The target is a bacteriophage T5 Orf172 DNA-binding domain-containing protein from Stephanstirmvirinae.

Target sequence: MWELSVYRRQITYRVKKEVEGKGYVWVDWITKPSSIGKFKYLCLVHGEQIGSARHLLSLGQGCPQCAGHNQQQLYINIVKDNDIIVALKFGISKDSDRRLNGQNSRNLFFMERICLYDFSTVKQCKAAERAIKKKLKTGILTERELKDGYTETVSVSDLENLQKIITQYGGKLVYSKEM

Starting minibinder: MSDRDEELFDRLFALMSEEAEGTDLTAEEFGFKFDQLLIRALAGDYSEAELRRMVREAVREGEAERRARLRRAQ

Computed backbone of the complex, before any changes:
Amino acid sequence: MWELSVYRRQITYRVKKEVEGKGYVWVDWITKPSSIGKFKYLCLVHGEQIGSARHLLSLGQGCPQCAGHNQQQLYINIVKDNDIIVALKFGISKDSDRRLNGQNSRNLFFMERICLYDFSTVKQCKAAERAIKKKLKTGILTERELKDGYTETVSVSDLENLQKIITQYGGKLVYSKEM
Amino acid sequence: MSDRDEELFDRLFALMSEEAEGTDLTAEEFGFKFDQLLIRALAGDYSEAELRRMVREAVREGEAERRARLRRAQ
């Protein structure tokens, strides 16, 4: 009939199926198997996680770090004074398209996206940004020229050096266009 | 999970197994309704009489849902 062992096997199958359907690796329960239990799983990007069966089944919740991954993008924009490219602007953003639109509304120079990179972790993305600031001459524009982000600017001639640093830190190109 | 939560789990499972005895509910249908019942019972502070009523409702709802599924499959 409705034996406890049958219930625990069925809830395990159901939870495991949802975990694996999201691309995670099931590890095991850390409580007794139930719809209110907690379990361990592996996010292939962010490592070992503890999940709640209640929140997984009712809300579809997965890895909390995957939910915040938008802060893992590093962009490169050209900075234009009319039709003349005067600099490259780099930076990190949760939503790089929203960031670009906001910056264009505040600045006299117009910016256009030319490259976008994803990173597996926020730590890698921030490390890449720090490495750019350490290895390249930055801040080639003044605040008067570019009110928001003038310190994260480099010469157009540094494009290849910029991209090399980004990829050395694990950046994966997801968008590009020619200048 | 607290000892209280596990005690409530065990009590509801026993009550619902008794109430569902003799029904045609599959183990999957029973489990689905039991999970809903458990979450609801943990969210409130219910007397024994209220829990028994909730169990009866859960079984009746499971049976009604099963009948509806069987009609659609025809």

Nothing here was measured: all structures and outcomes are computational predictions.

## Round 1: A27Q

The first swap put glutamine in place of Ala27, which sat on the binder's second helix and grazed the target's Trp2, Val6 and Gln10. The calculation showed no real preference, so the starting design remained the current lead. Gln27 packed against all three and hydrogen-bonded to the backbone of target Glu3. The cost of immobilizing a flexible side chain may have offset those gains.

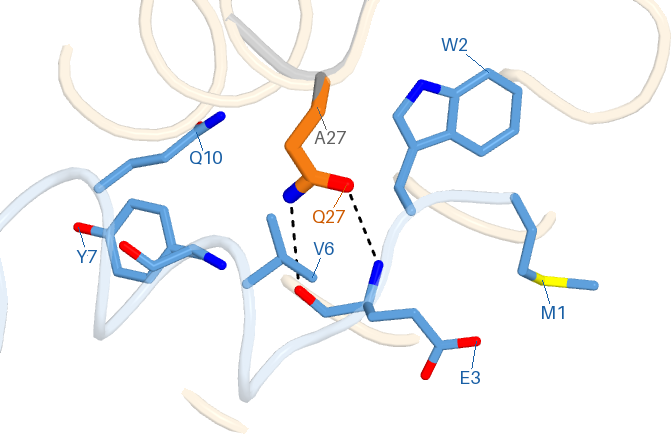
A27Q near target Trp2, Glu3, Val6 and Gln10, with the old binder laid onto the new pose (old side chain gray, new one orange, target residues blue). Each close-up shows one of several predicted models, with close polar atoms joined by dashes; only those that persist from model to model count as bonds in the text.

## Round 2: E28A

Next door, the binder's Glu28, which only brushed target Gln10, was trimmed to alanine. Predicted stability hardly moved, and the swap was dropped. Alanine kept the same faint contact, suggesting that the acidic side chain contributed little.

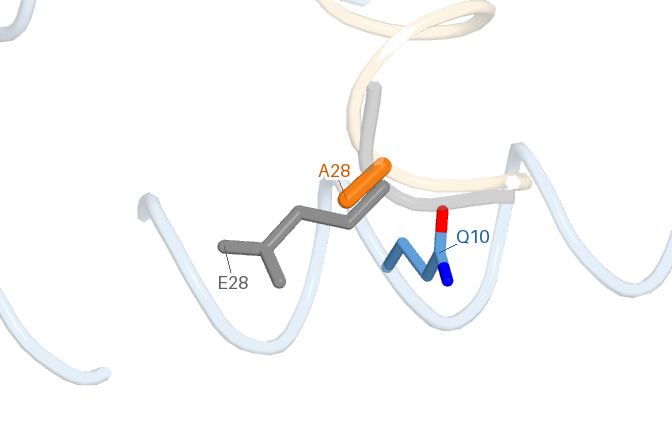
E28A beside target Gln10.

## Round 3: D35L

Asp35, on the binder's second helix, packed against and hydrogen-bonded to target Tyr7 and Ser35, and formed a salt bridge with target Arg14. Swapping it for leucine was predicted to destabilize the complex severely. The variant could not be placed reliably on the target. Leucine branches like aspartate but has no charge or hydrogen-bonding group, so it probably left those polar partners unsatisfied.

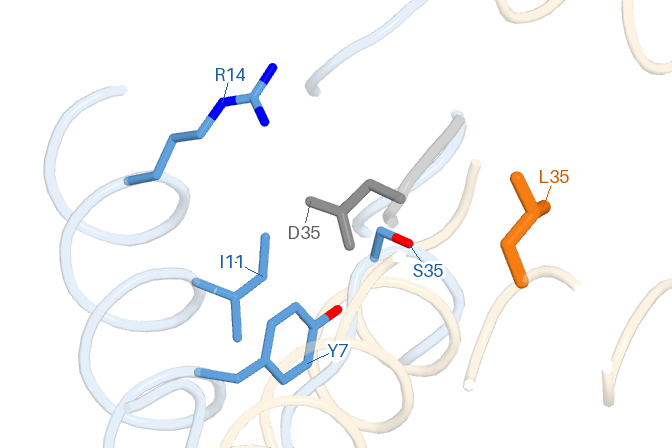
D35L laid onto the earlier pose, among target Tyr7, Ile11, Arg14 and Ser35.

## Round 4: A20S

On the binder's first helix, Ala20 rested against target Trp2. Serine here was neutral in the calculation and was not kept. It touched the same ring, and its hydroxyl apparently added nothing useful.

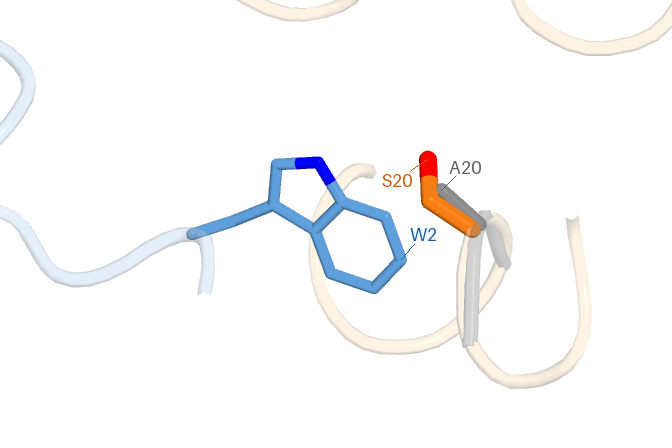
A20S beside target Trp2, with the old binder laid onto the new pose.

## Round 5: A27D/D35E

This round put a charge at binder Ala27, which skimmed target Trp2, Val6 and Gln10, and lengthened binder Asp35, the partner of target Tyr7, Arg14 and Ser35. The pair was disfavored by the calculation, and no dependable binding arrangement emerged. Glutamate's extra carbon may have misplaced the acid group, though Asp27 could also have been responsible.

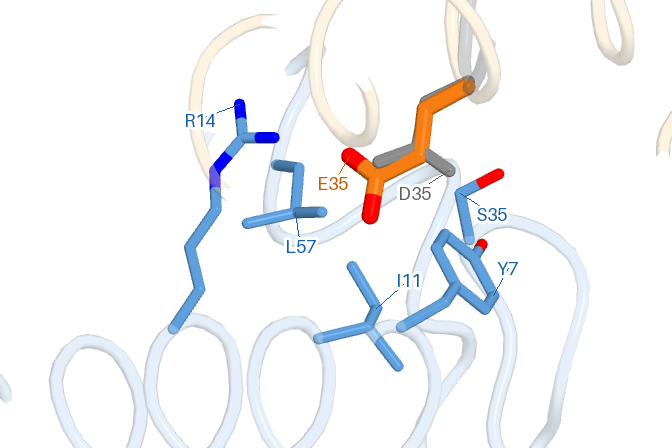
D35E laid onto the earlier pose, near target Tyr7, Arg14 and Ser35.

## Round 6: F13L

Leucine replaced Phe13, a first-helix binder residue nestled against target Trp2, Glu3, Leu4 and Tyr7. The calculation strongly disfavored the swap and left the binder's position uncertain. A smaller, branched side chain probably could not cover this patch as a flat ring did.

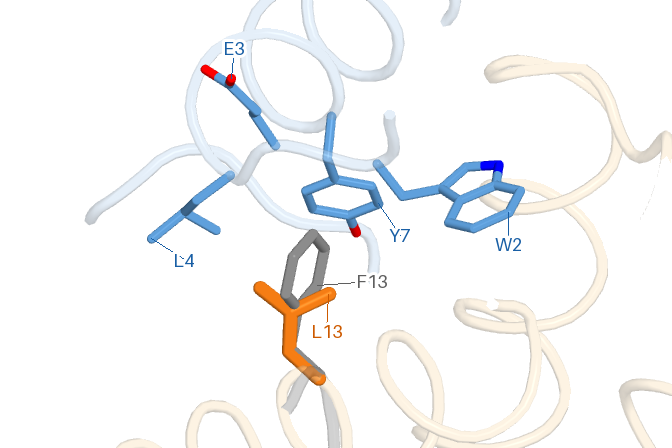
F13L laid onto the earlier pose, facing target Trp2, Glu3, Leu4 and Tyr7.

## Round 7: A20Y/I39L

Tyrosine replaced binder Ala20, beside target Trp2, while leucine replaced second-helix Ile39, which lightly touched target Ser35, Ile36 and Arg54. Together they left predicted stability about where it was, and neither was retained. Tyr20 reached target Met1 as well as Trp2, and Leu39 settled against Arg54. These contacts do not explain the lack of a gain.

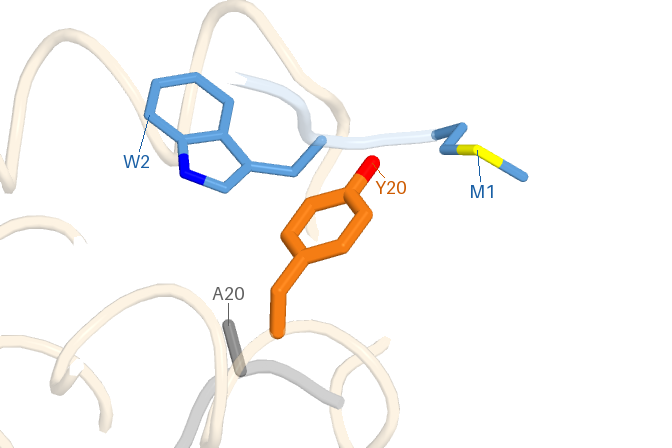
A20Y beside target Met1 and Trp2.

## Round 8: F13M

Binder Phe13, with its contacts to target Trp2, Glu3, Leu4 and Tyr7, next became methionine. This was predicted to destabilize the complex. No trustworthy pose was found, but the result suggested that a flexible hydrophobic chain was a poor substitute for the ring.

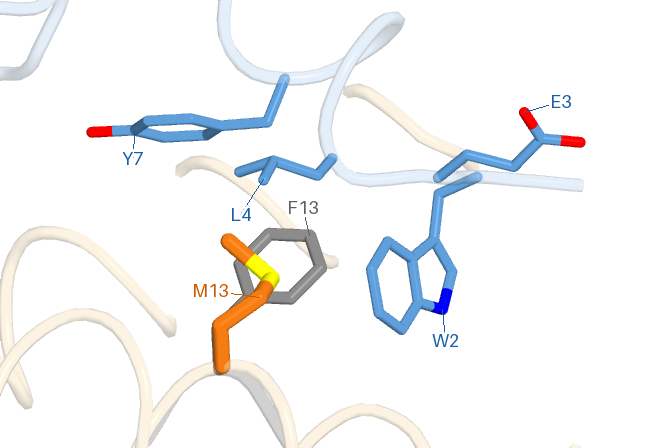
F13M with target Trp2, Glu3, Leu4 and Tyr7.

## Round 9: F13H

Histidine then took the place of binder Phe13 against the same target patch. The swap was disfavored by the calculation. His13 held on to target Leu4 but lost Trp2, Glu3 and Tyr7, probably because its ring, though aromatic, was too small and polar.

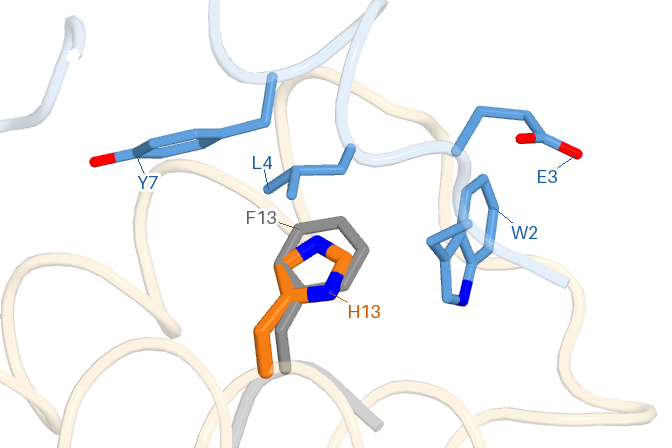
F13H with target Trp2, Glu3, Leu4 and Tyr7.

## Round 10: D35M

Methionine was tried at binder Asp35, amid its polar links to target Tyr7, Arg14 and Ser35. A large loss of stability was predicted, with no convincing placement of the binder. Flexibility apparently could not make up for the missing carboxylate.

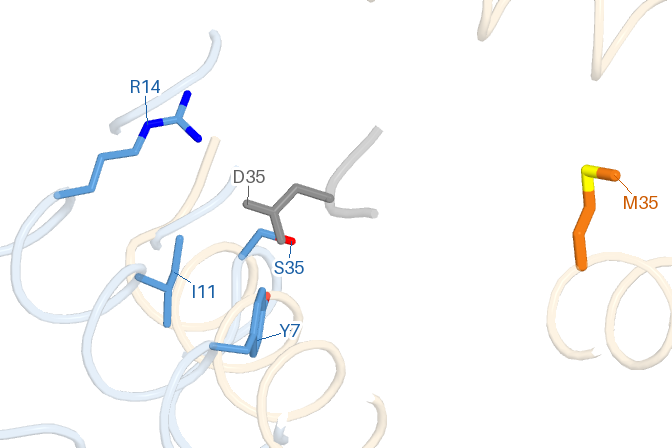
D35M laid onto the earlier pose, among target Tyr7, Ile11, Arg14 and Ser35.

## Round 11: D35N

Asparagine kept the size of binder Asp35 and some ability to hydrogen-bond with target Tyr7 and Ser35, but removed the charge facing target Arg14. It was heavily disfavored by the calculation, and the pose was again unresolved. Such a close substitute pointed to the negative charge, and likely the salt bridge, as central here.

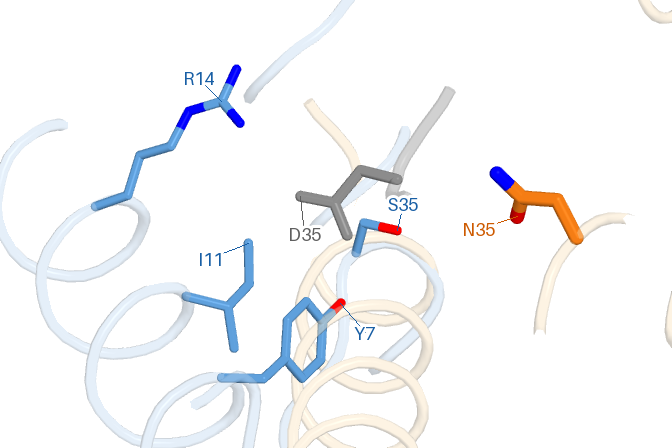
D35N laid onto the earlier pose, among target Tyr7, Ile11, Arg14 and Ser35.

## Round 12: A27I/L38Y

Two residues on the binder's second helix grew: Ala27, at the edge of target Trp2, Val6 and Gln10, and Leu38, which leaned on target Ile36. The combination was predicted to destabilize the complex. Ile27 now met target Tyr7, Tyr38 stayed on Ile36, and binder Glu28 packed against target Gln10. The added bulk may have shifted the helix, but neither swap could be blamed alone.

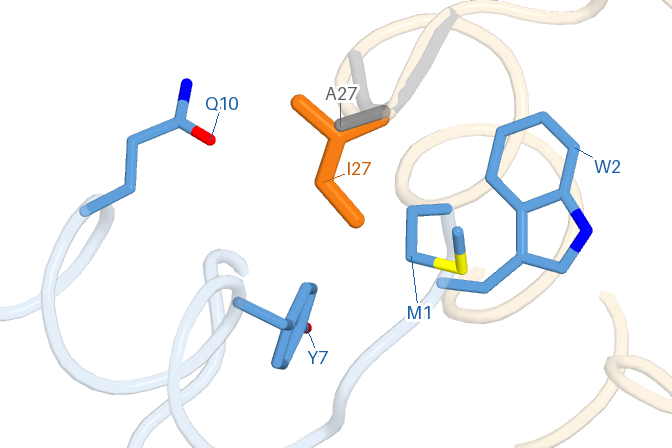
A27I near target Trp2, Tyr7 and Gln10, with the old binder laid onto the new pose.

## Round 13: E6M/F30Y

The binder's first-helix Glu6, salt-bridged to target Lys32, became methionine, and its second-helix Phe30, lying against target Trp2, became tyrosine. The calculation disfavored the pair. Tyr30 still touched Trp2, whereas Met6 found no lasting partner. Losing the salt bridge was a plausible cause, although the new hydroxyl may also have carried a cost.

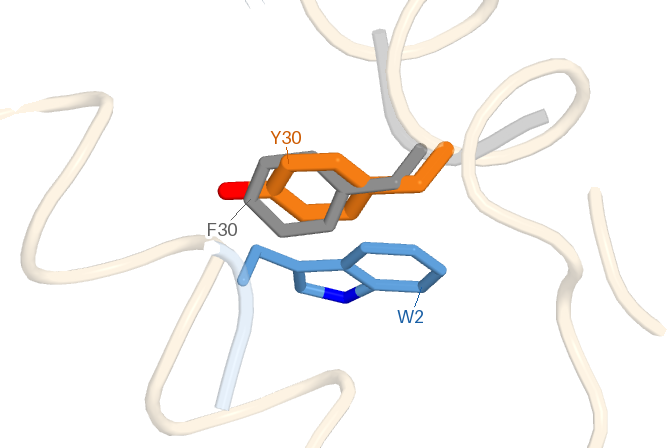
F30Y beside target Trp2.

## Round 14: F13W

With the starting design still the current lead, tryptophan replaced binder Phe13 against target Trp2, Glu3, Leu4 and Tyr7. The swap was predicted to stabilize the complex and was carried forward. Trp13 had the same partners, so its broader ring probably covered them more fully. A preference for a large, mostly nonpolar aromatic surface would also explain the results with leucine, methionine and histidine.

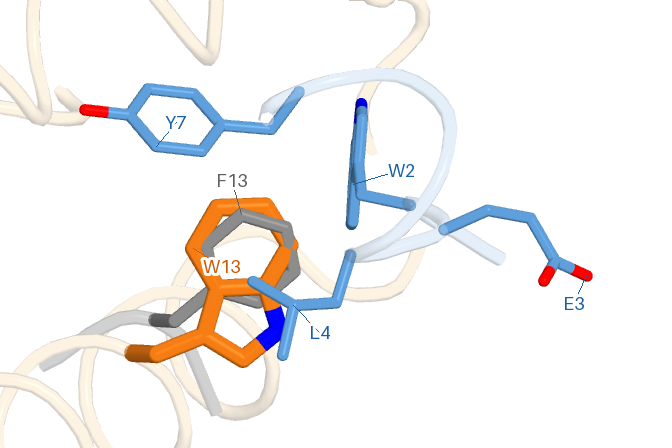
F13W with target Trp2, Glu3, Leu4 and Tyr7.

## Round 15: D5E

Asp5, early in the binder's first helix, had no consistent contact with the target. Lengthening it to glutamate was favored by the calculation, and Glu5 joined Trp13 in the current lead.

Glu5 reached target Ile36, presumably thanks to its extra carbon. Elsewhere, binder Ala27 and Glu28 gained backbone hydrogen bonds to target Gln10, and binder Phe32 packed against target Arg14. Hydrogen bonds were lost between the backbone of binder Leu25 and target Trp2, and between binder Asp35 and target Ser35. The benefit may therefore have come partly from a wider resettling of the interface.

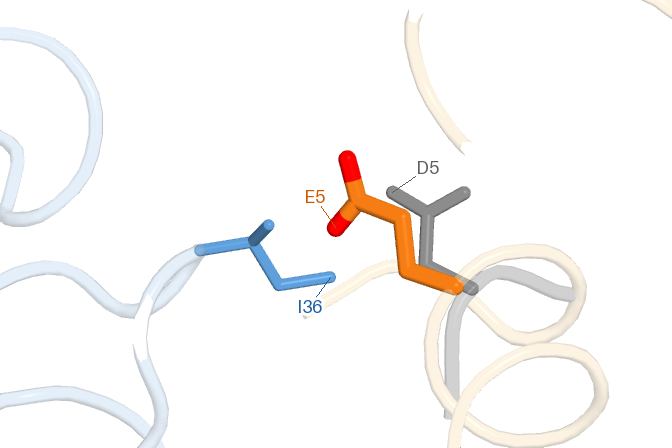
D5E beside target Ile36.

## Round 16: I39M/L42V

On the current lead's second helix, Ile39 lay against target Ser35 and Arg54, and Leu42 against target Ile36 and Arg54. Changing them to methionine and valine, respectively, was predicted to stabilize the complex, and both swaps were kept. The old partners remained, and Met39 also reached target Leu57. That added hydrophobic contact may explain the gain, but neither swap was tested alone.

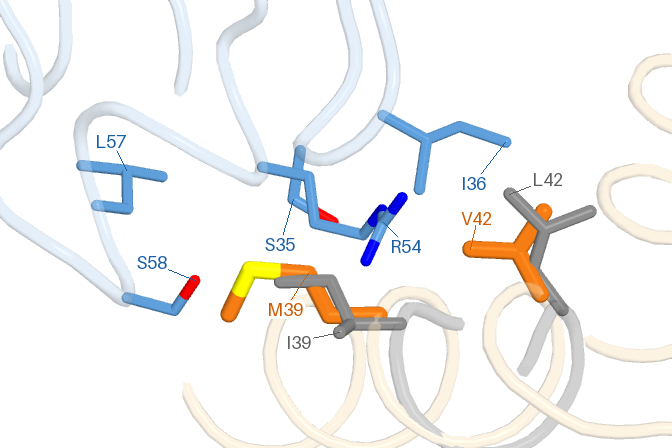
I39M/L42V with target Ser35, Ile36, Arg54 and Leu57.

## Round 17: R40K

Lysine replaced Arg40, a second-helix binder residue with no persistent target contact. The calculation was essentially indifferent, so the current lead stood. Lys40 also lacked a steady partner, and exchanging one positive side chain for another probably mattered little there.

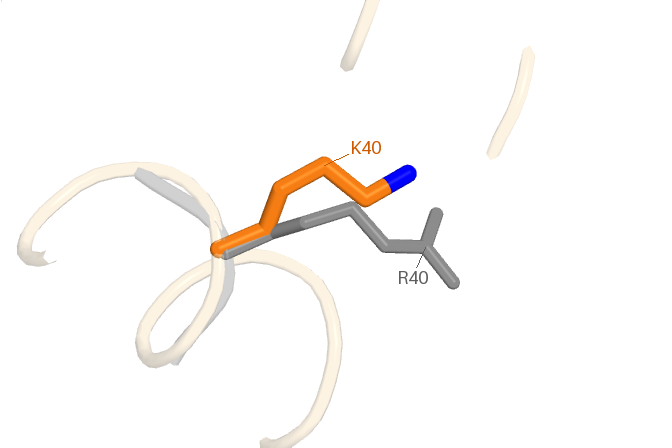
R40K, with no target residue close enough to be drawn.

## The final design

The best design carried D5E/F13W/I39M/L42V. It was strongly favored over the start by the calculation, and its interface was predicted with confidence.

Final sequence: MSDREEELFDRLWALMSEEAEGTDLTAEEFGFKFDQLLMRAVAGDYSEAELRRMVREAVREGEAERRARLRRAQ

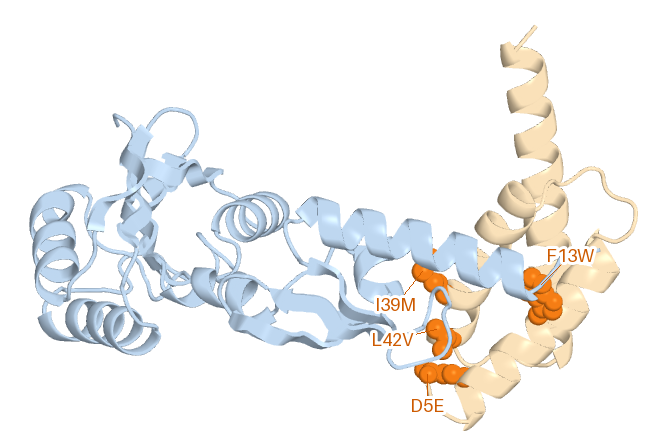
The whole final complex, with the target pale blue, the binder pale orange and the side chains changed by D5E/F13W/I39M/L42V as orange spheres.

## What this target wants

The predictions favored two anchors on the binder. One was a large aromatic side chain at position 13, covering target Trp2, Glu3, Leu4 and Tyr7, with tryptophan the best of those tried. The other was aspartate at position 35, pairing with target Arg14 and hydrogen-bonding to target Tyr7.

Around them, the modelled interface was largely hydrophobic, though many positions were never varied alone or at all. Binder Phe9 and Phe34 met target Tyr7, while binder Ala20, Leu25 and Phe30 gathered around target Trp2. Target Ile36 was covered by binder Met1, Leu38, Val42 and Glu5, the last favored over the shorter aspartate. Methionine at binder position 39, reaching target Leu57, was favored together with Val42.

The predictions argued against smaller or nonaromatic residues at binder position 13 and, strongly, against uncharged ones at position 35. A27D/D35E, A27I/L38Y and E6M/F30Y were disfavored as pairs. Extra contacts from binder positions 20 and 27 brought no evident predicted benefit, so touching more of the target was not enough by itself.